User: The target is UPF0102 protein ED559_09600, from Phycisphaerales.

Target sequence: MLRFLAKDSSVGARGERTAARWLKKQGYRVMGRNVRVGVGEADIVCLAPDKKTIVIVEVKARIALKQDGPRPERNVGCRKQQKLRSVARSVARKLDLEDRPLRIDVVGIEFIENQRKPVVRHHPSAVSG

Starting antibody Fv, with heavy (HC) and light (LC) chains each numbered sequentially: VH: EVQLVESGGGLVQPGGSLRLSCAASGFTISSYGMHWVRQAPGKGLEWVAYIADEFDITSYADSVKGRFTISADTSKNTAYLQMNSLRAEDTAVYYCARFDSPDIFGTNRGYWGQGTLVTVSS VL: DIQMTQSPSSLSASVGDRVTITCRASQSISDYLAWYQQKPGKAPKLLIYSASSLQSGVPSRFSGSRSGTDFTLTISSLQPEDFATYYCQQYERLRFTFGQGTKVEIK

Predicted structure:
């Protein structure tokens, strides 16, 4: 039985907040969350610690009894990857930053029952090309 | 209450320089993108420059690139436009504006200053 | 840069008239289109954002619509305070561009 979250948040929304806080602790600068462009949406847009690379982050979150179940981030399919590439290019154009390095990462978040801290897995450059 | 106050305009000869200031109150400029927009006498609005200083992002209109530099001083909560190599076509009222919510991708809900006049005349 | 072609450049109208102003974007900007009103000696005032969303405090006689890359500002019944110059602006990119403006004059 999965643990019920507070009514004013979803697992996805809580995951995105958690990922944003975690990324800030890792030296990333969060530029925006739930960023909409004409071709779709990015969960998080941030500046990497090198202060040059623009990073688009896809967040996958779930609630689990323990962390040995299926990882939420393992199934980023080919169609979603193509969508993320299109979104990333559109974000770069929107910011007039097409000359900057661009990277697409995936962050998996597991909220483990009876654990105060979630399990965070960061996959840099998970979507190439 | 959000307020933006421009200053530093005036009369200058072609080839000269001016520095415009945009003093902000009611918000912290590091949390927003800041813009300069100008309007030549009797003409339309022209975007000039953008800064999101926290992220080291700047952008310029082609007409001013290489001559103008936008910057911000968060300790003074003030944005600046350094204008060099001024030309007659730079004559305009210069507005500063904040368009974004607390991140740089927010809605276009602009706050504008009153404008400061720059006249470039020989 | 994305070019915004606004028409007409000016129009004359009477109080109570329905007024329509159009902008065309040179490429897709989705709904990232704003409309501004400007009176002489004043900074522009936001009327419409996201192509059709009315800014707080703006009268309901103002409306915006989109069809592809064509955008329309409509004033359903022109009032004396509506004689001004109107601009469209794209913000699909942070390198903003404005239409040339439409001056609405009293007939």
């Amino acid at each position: 039985m999965l643990r019920f979250l507070a009514k004013d948040s979803s697992v996805g929304a809580r995951g995105e907040r958690t990922a944003a806080r975690w990324l800030k602790k890792q030296g990333y600068r969060v530029m925006g969350r739930n960023v909409r462009v004409g071709v779709g949406e990015a969960d998080i847009v941030c500046l990497a610690p090198d202060k040059k690379t623009i990073v688009i982050v896809e967040v996958k979150a779930r609630i689990a009894l323990k962390q040995d179940g299926p990882r939420p981030e393992r199934n980023v399919g080919c169609r979603k990857q193509q969508k993320l590439r299109s979104v990333a290019r559109s974000v770069a154009r929107k910011l007039d930053l097409e000359d900057r390095p661009l990277r697409i990462d995936v962050v998996g978040i597991e909220f483990i029952e009876n654990q105060r801290k979630p399990v965070v897995r960061h996959h840099p450059s998970a979507v190439s090309g | 209450e959000v307020q933006l106050v421009e200053s530093g305009g005036g009369l200058v000869q072609p080839g000269g320089s001016l520095r415009l200031s945009c003093a902000a109150s009611g918000f912290t400029i590091s949390s927003y993108g800041m813009h300069w927009v100008r309007q030549a006498p009797g003409k339309g609005l022209e975007w000039v420059a953008y800064i999101a200083d926290e992220f080291d992002i700047t952008s310029y209109a082609d007409s001013v690139k290489g001559r103008f530099t936008i910057s911000a001083d968060t300790s003074k909560n003030t944005a600046y436009l350094q204008m060099n190599s001024l030309r007659a076509e730079d004559t305009a009222v210069y507005y500063c504006a904040r368009f974004d919510s607390p991140d740089i991708f927010g809605t276009n809900r602009g706050y504008w200053g009153q404008g400061t006049l720059v006249t470039v005349s020989s | 840069d994305i070019q915004m072609t606004q028409s007409p450049s000016s129009l004359s109208a009477s109080v109570g008239d329905r007024v329509t102003i159009t902008c065309r974007a040179s490429q897709s900007i989705s709904d990232y289109l704003a409309w501004y009103q400007q009176k002489p000696g004043k900074a522009p005032k936001l009327l419409i954002y996201s192509a059709s969303s009315l800014q707080s405090g703006v009268p309901s006689r103002f409306s915006g619509s989109r069809s592809g890359t064509d955008f329309t500002l409509t004033i359903s019944s022109l009032q004396p305070e509506d004689f001004a110059t109107y601009y469209c602006q794209q913000y699909e990119r942070l390198r903003f561009t404005f239409g040339q403006g439409t001056k609405v004059e009293i007939k």

Advisor: All structures and binding outcomes here are computed predictions, and none has been tested experimentally.

User: Which direction does predicted binding move with LC Leu94Val?

Advisor: LC Leu94, in CDR-L3, rests against target Leu95 and forms a backbone-to-backbone hydrogen bond with target Lys94. Predicted binding moves sharply upward, and this becomes the parent sequence. Valine keeps both contacts, so they don't explain the gain. Its shorter, branched side chain may fit more comfortably against the end of the target helix.

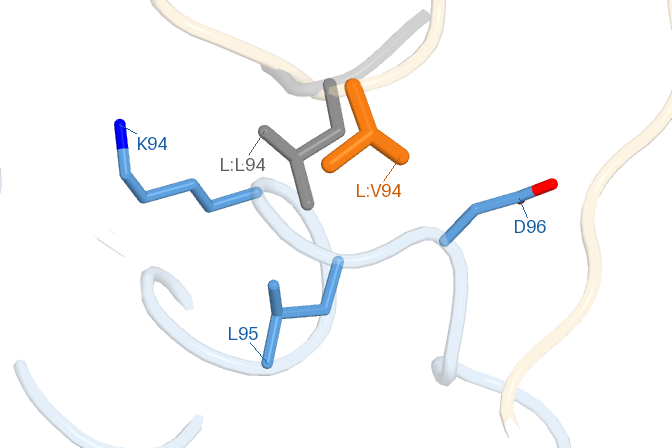
LC Leu94Val beside target Lys94, Leu95 and Asp96, with the old side chain gray, the new one orange and target residues blue. These views use one predicted model apiece and draw its polar contacts as dashes; the text follows the consensus of the predictions, so the two can differ.

User: Could HC Glu54Tyr + LC Tyr32Glu give the binder a tighter hold?

Advisor: HC Glu54, in CDR-H2, hydrogen-bonds through its backbone to target Arg29, while LC Tyr32, in CDR-L1, only grazes target Arg36 and Lys94. Yes, the predicted hold is tighter, and both substitutions join the parent sequence. Tyr54 keeps the hydrogen bond and also lies against Arg29, while Glu32 forms a salt bridge with target Lys94. An aromatic ring suits arginine and an acid suits lysine, but either substitution or both could account for the gain.

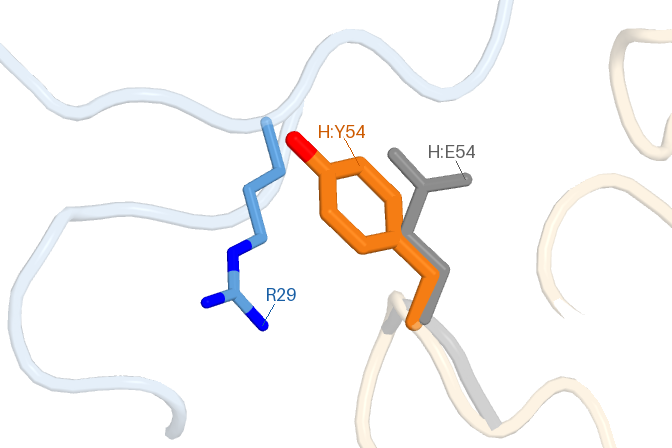
HC Glu54Tyr beside target Arg29.

User: Is binding better after HC Phe55Leu, or not?

Advisor: HC Phe55 covers Arg29, Val30 and Met31 on a target strand. Predicted binding is much worse, so phenylalanine stays. Leucine reaches only Met31. HC Tyr54 also loses its packing against Arg29, and HC Ile104 loses a backbone hydrogen bond to Met31. The broad, flat ring probably spans this strand in a way that a smaller hydrophobic group cannot.

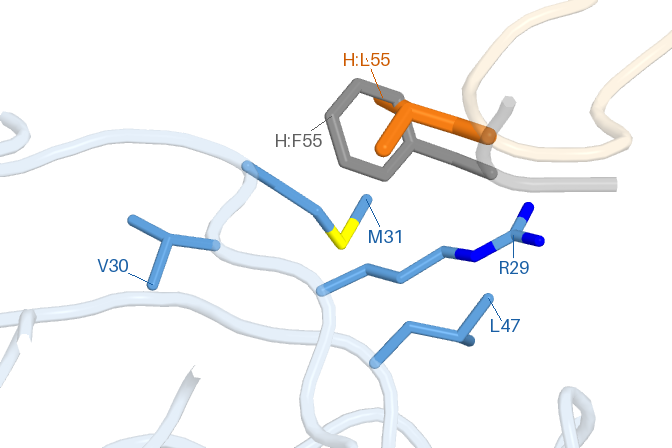
HC Phe55Leu with target Arg29, Val30, Met31 and Leu47.

User: Which way does binding go with HC Phe99Leu + Asp103Asn?

Advisor: Both lie in CDR-H3, where Phe99 makes no lasting target contact and Asp103 sits against target Gly32. Predicted binding stays about flat, and neither is kept. Leu99 is also out of contact, Asn103 only brushes target Met31, Gly32 and Arg33, and the backbone bond from HC Ile104 to Met31 disappears. These small losses seem tolerable.

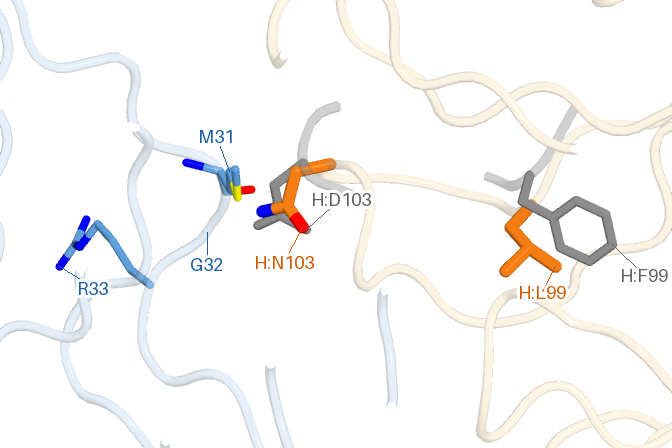
HC Phe99Leu + Asp103Asn with target Met31, Gly32 and Arg33.

User: Could HC Asp103Asn alone tighten the hold?

Advisor: This removes the charge from the residue lying against target Gly32. No, the modelled hold stays similar, and the parent sequence stands. Asparagine lightly touches target Met31 and Gly32, and HC Ile104 again loses its backbone bond. Neither that bond nor the charge appears essential.

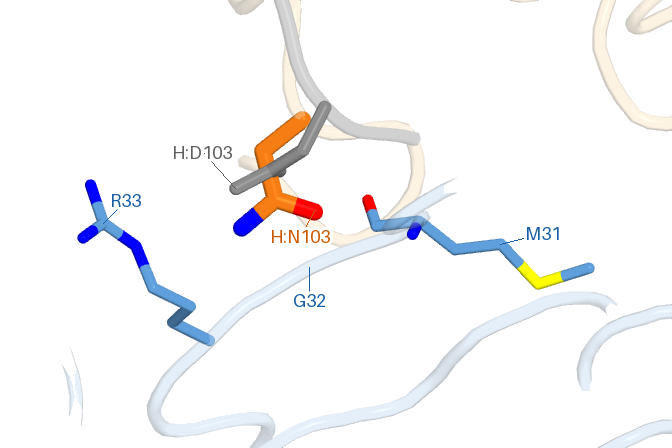
HC Asp103Asn near target Met31, Gly32 and Arg33.

User: Is binding better after HC Asp56Ser + Thr107Gly, or not?

Advisor: HC Asp56, in CDR-H2, hydrogen-bonds through its backbone to target Arg100, and HC Thr107, in CDR-H3, has no stable target contact. Predicted binding is essentially unchanged, so neither carries forward. Ser56 keeps the bond, presumably because it needs no particular side chain, and Gly107 stays clear of the target.

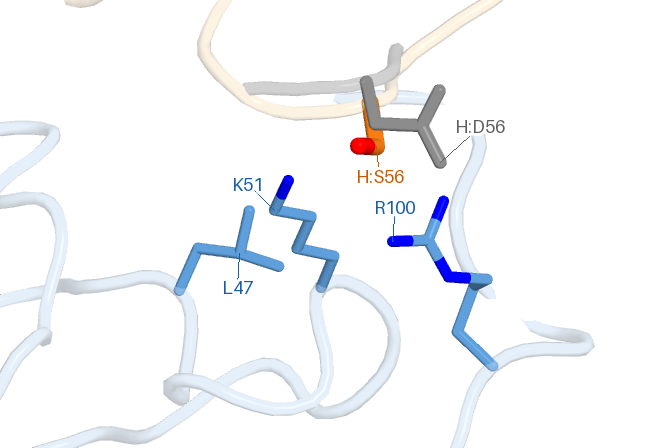
HC Asp56Ser with target Leu47, Lys51 and Arg100.

User: Where does binding move with HC Asp56Ser by itself?

Advisor: The aspartate's contact is that backbone bond to target Arg100. Predicted binding stays level, and the substitution is set aside. Serine preserves the bond, suggesting that the negative charge adds little even near an arginine.

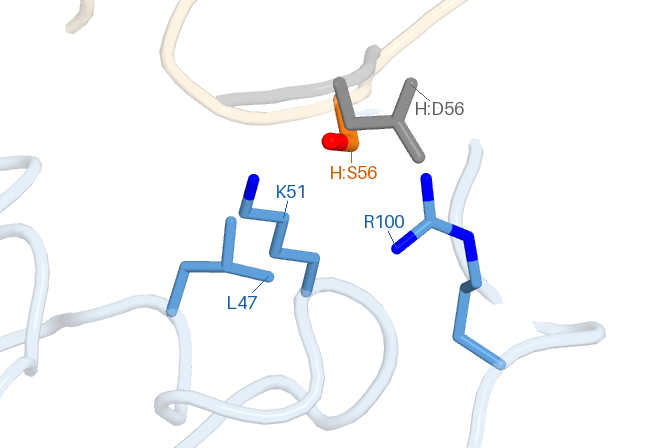
HC Asp56Ser near target Arg100, Leu47 and Lys51.

User: Could HC Asp56Ser + Asp103Asn give a firmer grip?

Advisor: These aspartates contact target Arg100 and Gly32, respectively. No, the predicted grip is similar, and the parent sequence remains. Ser56 holds its backbone bond, Asn103 skims target Met31 and Gly32, and HC Ile104 loses its bond to Met31. Even together, the two charges look dispensable.

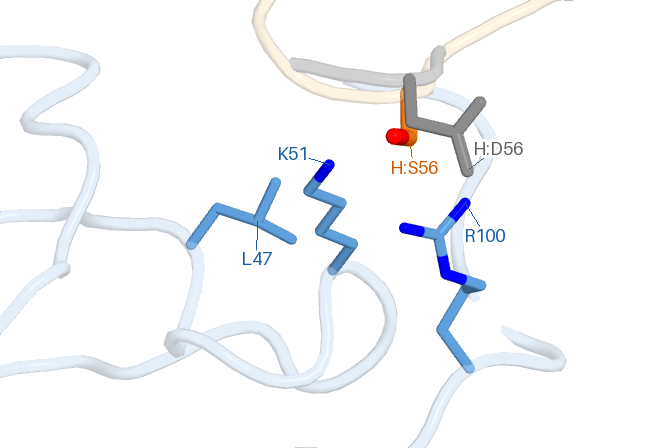
HC Asp56Ser, one of the pair, with target Leu47, Lys51 and Arg100.

User: Is binding better after HC Phe105Glu, or not?

Advisor: HC Phe105, in CDR-H3, nestles among target Met31, Gly32, Val35, Val45, Val91, Lys94 and Leu95, between the strands and the helix. Predicted binding is far worse, and glutamate is dropped. It finds no lasting contact and the binder shifts position. HC Asp103 comes away from Gly32, and HC Ile104 loses both its packing and its bond to Met31. This largely hydrophobic pocket probably cannot compensate for stripping water from a charged group.

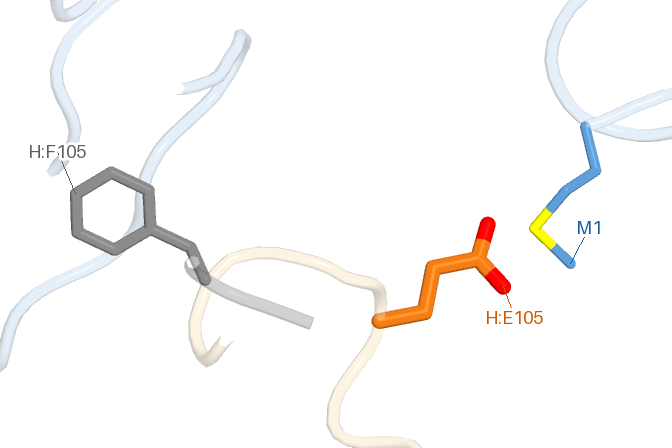
HC Phe105Glu, with the old binder laid onto the new pose and target Met1 drawn.

User: Which direction does binding take with HC Ser59Ala + LC Arg95Gly?

Advisor: Both residues lie against target Asp96, HC Ser59 with a hydrogen bond and LC Arg95 with a salt bridge. Predicted binding moves downward, so both are discarded. Ala59 only grazes target Leu95 and Asp96, and Gly95 has no steady contact. LC Glu92 and Arg93 lose contacts with target Lys94, as does LC Val94 with target Leu95. HC Tyr50 now meets target Leu95, and LC Ser30 and Glu32 reach target Gly38, evidently without making up the loss. Depriving Asp96 of both partners is a likely cause, though glycine may also loosen CDR-L3.

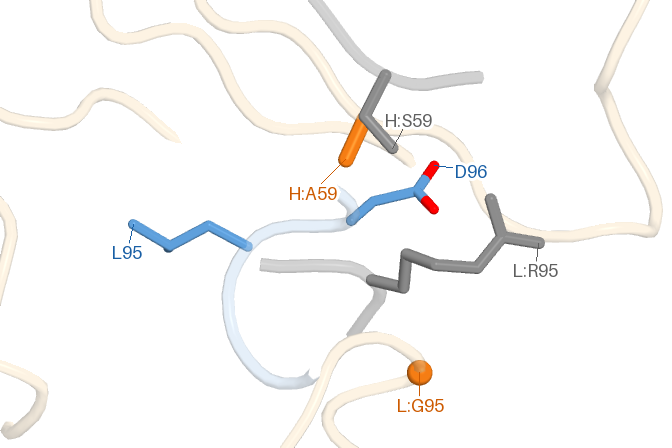
HC Ser59Ala + LC Arg95Gly with target Leu95 and Asp96.

User: Could HC Asp56Ser + Asp100Leu strengthen the hold?

Advisor: HC Asp56 has its backbone bond to target Arg100, while HC Asp100, in CDR-H3, makes no consistent target contact. No, the computed hold stays similar, and neither is adopted. Ser56 keeps the bond, and Leu100 finds no target surface to pack against. HC Asp103 leaves target Gly32 and HC Ile104 loses its bond to target Met31, again suggesting that these contacts are secondary.

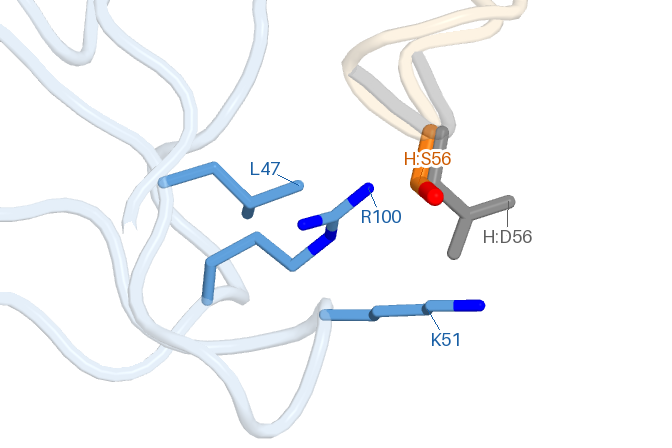
HC Asp56Ser beside target Leu47, Lys51 and Arg100.

User: Is binding better after LC Arg95Ser, or not?

Advisor: LC Arg95 lies along target Asp96 and pairs with its charge. Predicted binding is worse, so arginine stays. Serine makes no lasting target contact. Because HC Ser59 is untouched this round, replacing the arginine is enough to hurt, probably because a short, neutral side chain cannot supply the salt bridge.

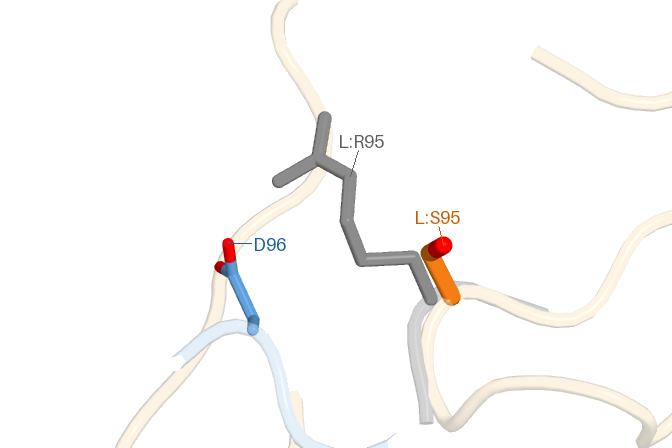
LC Arg95Ser near target Asp96.

User: Which way does binding move with HC Asp56Glu?

Advisor: This lengthens the residue whose backbone bonds to target Arg100. Predicted binding stays about flat, and aspartate is retained. Glutamate keeps the bond and adds packing against target Leu47, with no clear benefit. As with serine, the backbone seems to matter more than the side chain.

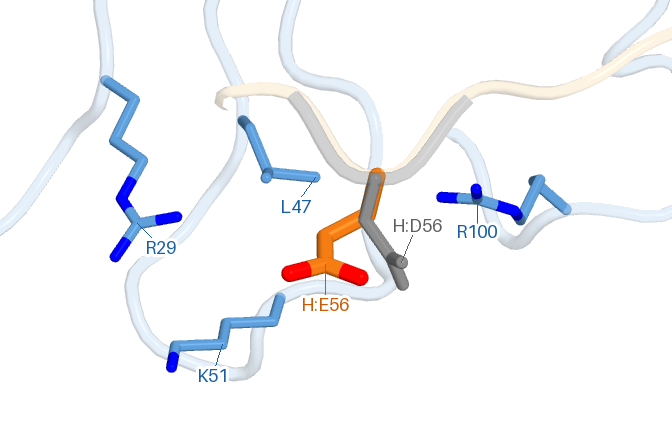
HC Asp56Glu with target Arg29, Leu47, Lys51 and Arg100.

User: Could HC Phe105Lys give the binder a tighter hold?

Advisor: HC Phe105 fills the pocket lined by target Met31, Val35, Val45, Val91 and Leu95. No, the predicted hold is looser, and phenylalanine stays. Lysine only brushes target Arg33 and Asn34, while HC Ile104 trades its packing on target Met31 for Val35 and Val45. That partial refilling may explain why the loss is smaller than with glutamate, but the pocket appears to disfavor either charge.

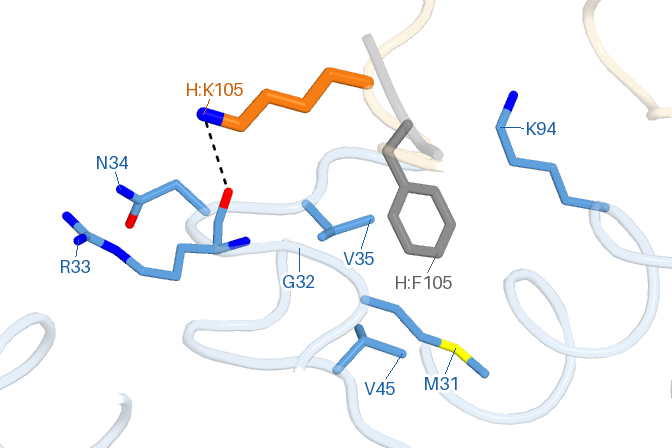
HC Phe105Lys with target Met31, Gly32, Arg33, Asn34, Val35, Val45 and Lys94.

User: Which design comes out best overall?

Advisor: The one carrying LC Leu94Val and HC Glu54Tyr + LC Tyr32Glu. It is predicted to bind far better than the start, with moderate confidence in the modelled interface.

Its sequence: VH: EVQLVESGGGLVQPGGSLRLSCAASGFTISSYGMHWVRQAPGKGLEWVAYIADYFDITSYADSVKGRFTISADTSKNTAYLQMNSLRAEDTAVYYCARFDSPDIFGTNRGYWGQGTLVTVSS VL: DIQMTQSPSSLSASVGDRVTITCRASQSISDELAWYQQKPGKAPKLLIYSASSLQSGVPSRFSGSRSGTDFTLTISSLQPEDFATYYCQQYERVRFTFGQGTKVEIK

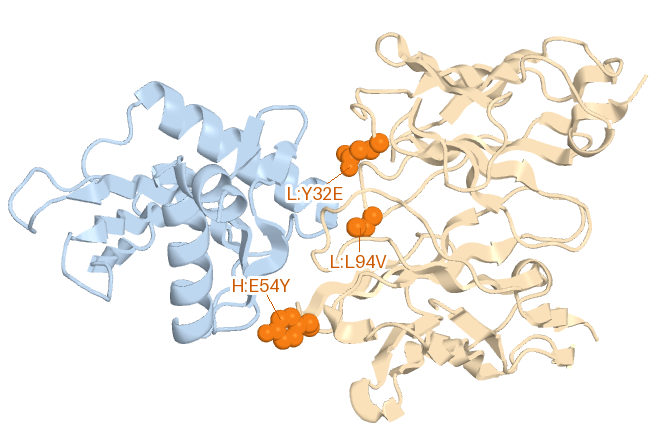
The final complex, with the target pale blue, the binder pale orange and the side chains that differ from the start as orange spheres.

User: What does this target want from a binder?

Advisor: The predictions favor two aromatic anchors: HC Phe105 in the hydrophobic pocket between the target's strands and helix, and HC Phe55 across target Arg29 to Met31. At the helix end, they favor a compact valine at LC 94 against target Leu95, and a long, positive arginine at LC 95 for target Asp96, which HC Ser59 also hydrogen-bonds. HC Tyr54 against target Arg29 and LC Glu32 opposite target Lys94 are favored as a pair.

HC 56 and 103 tolerate the polar replacements tried, and substitutions at HC 99, 100 and 107, tried only in combinations, bring no predicted gain. The predictions argue against a charge at HC 105, shrinking HC Phe55 to leucine, or removing the salt bridge to target Asp96.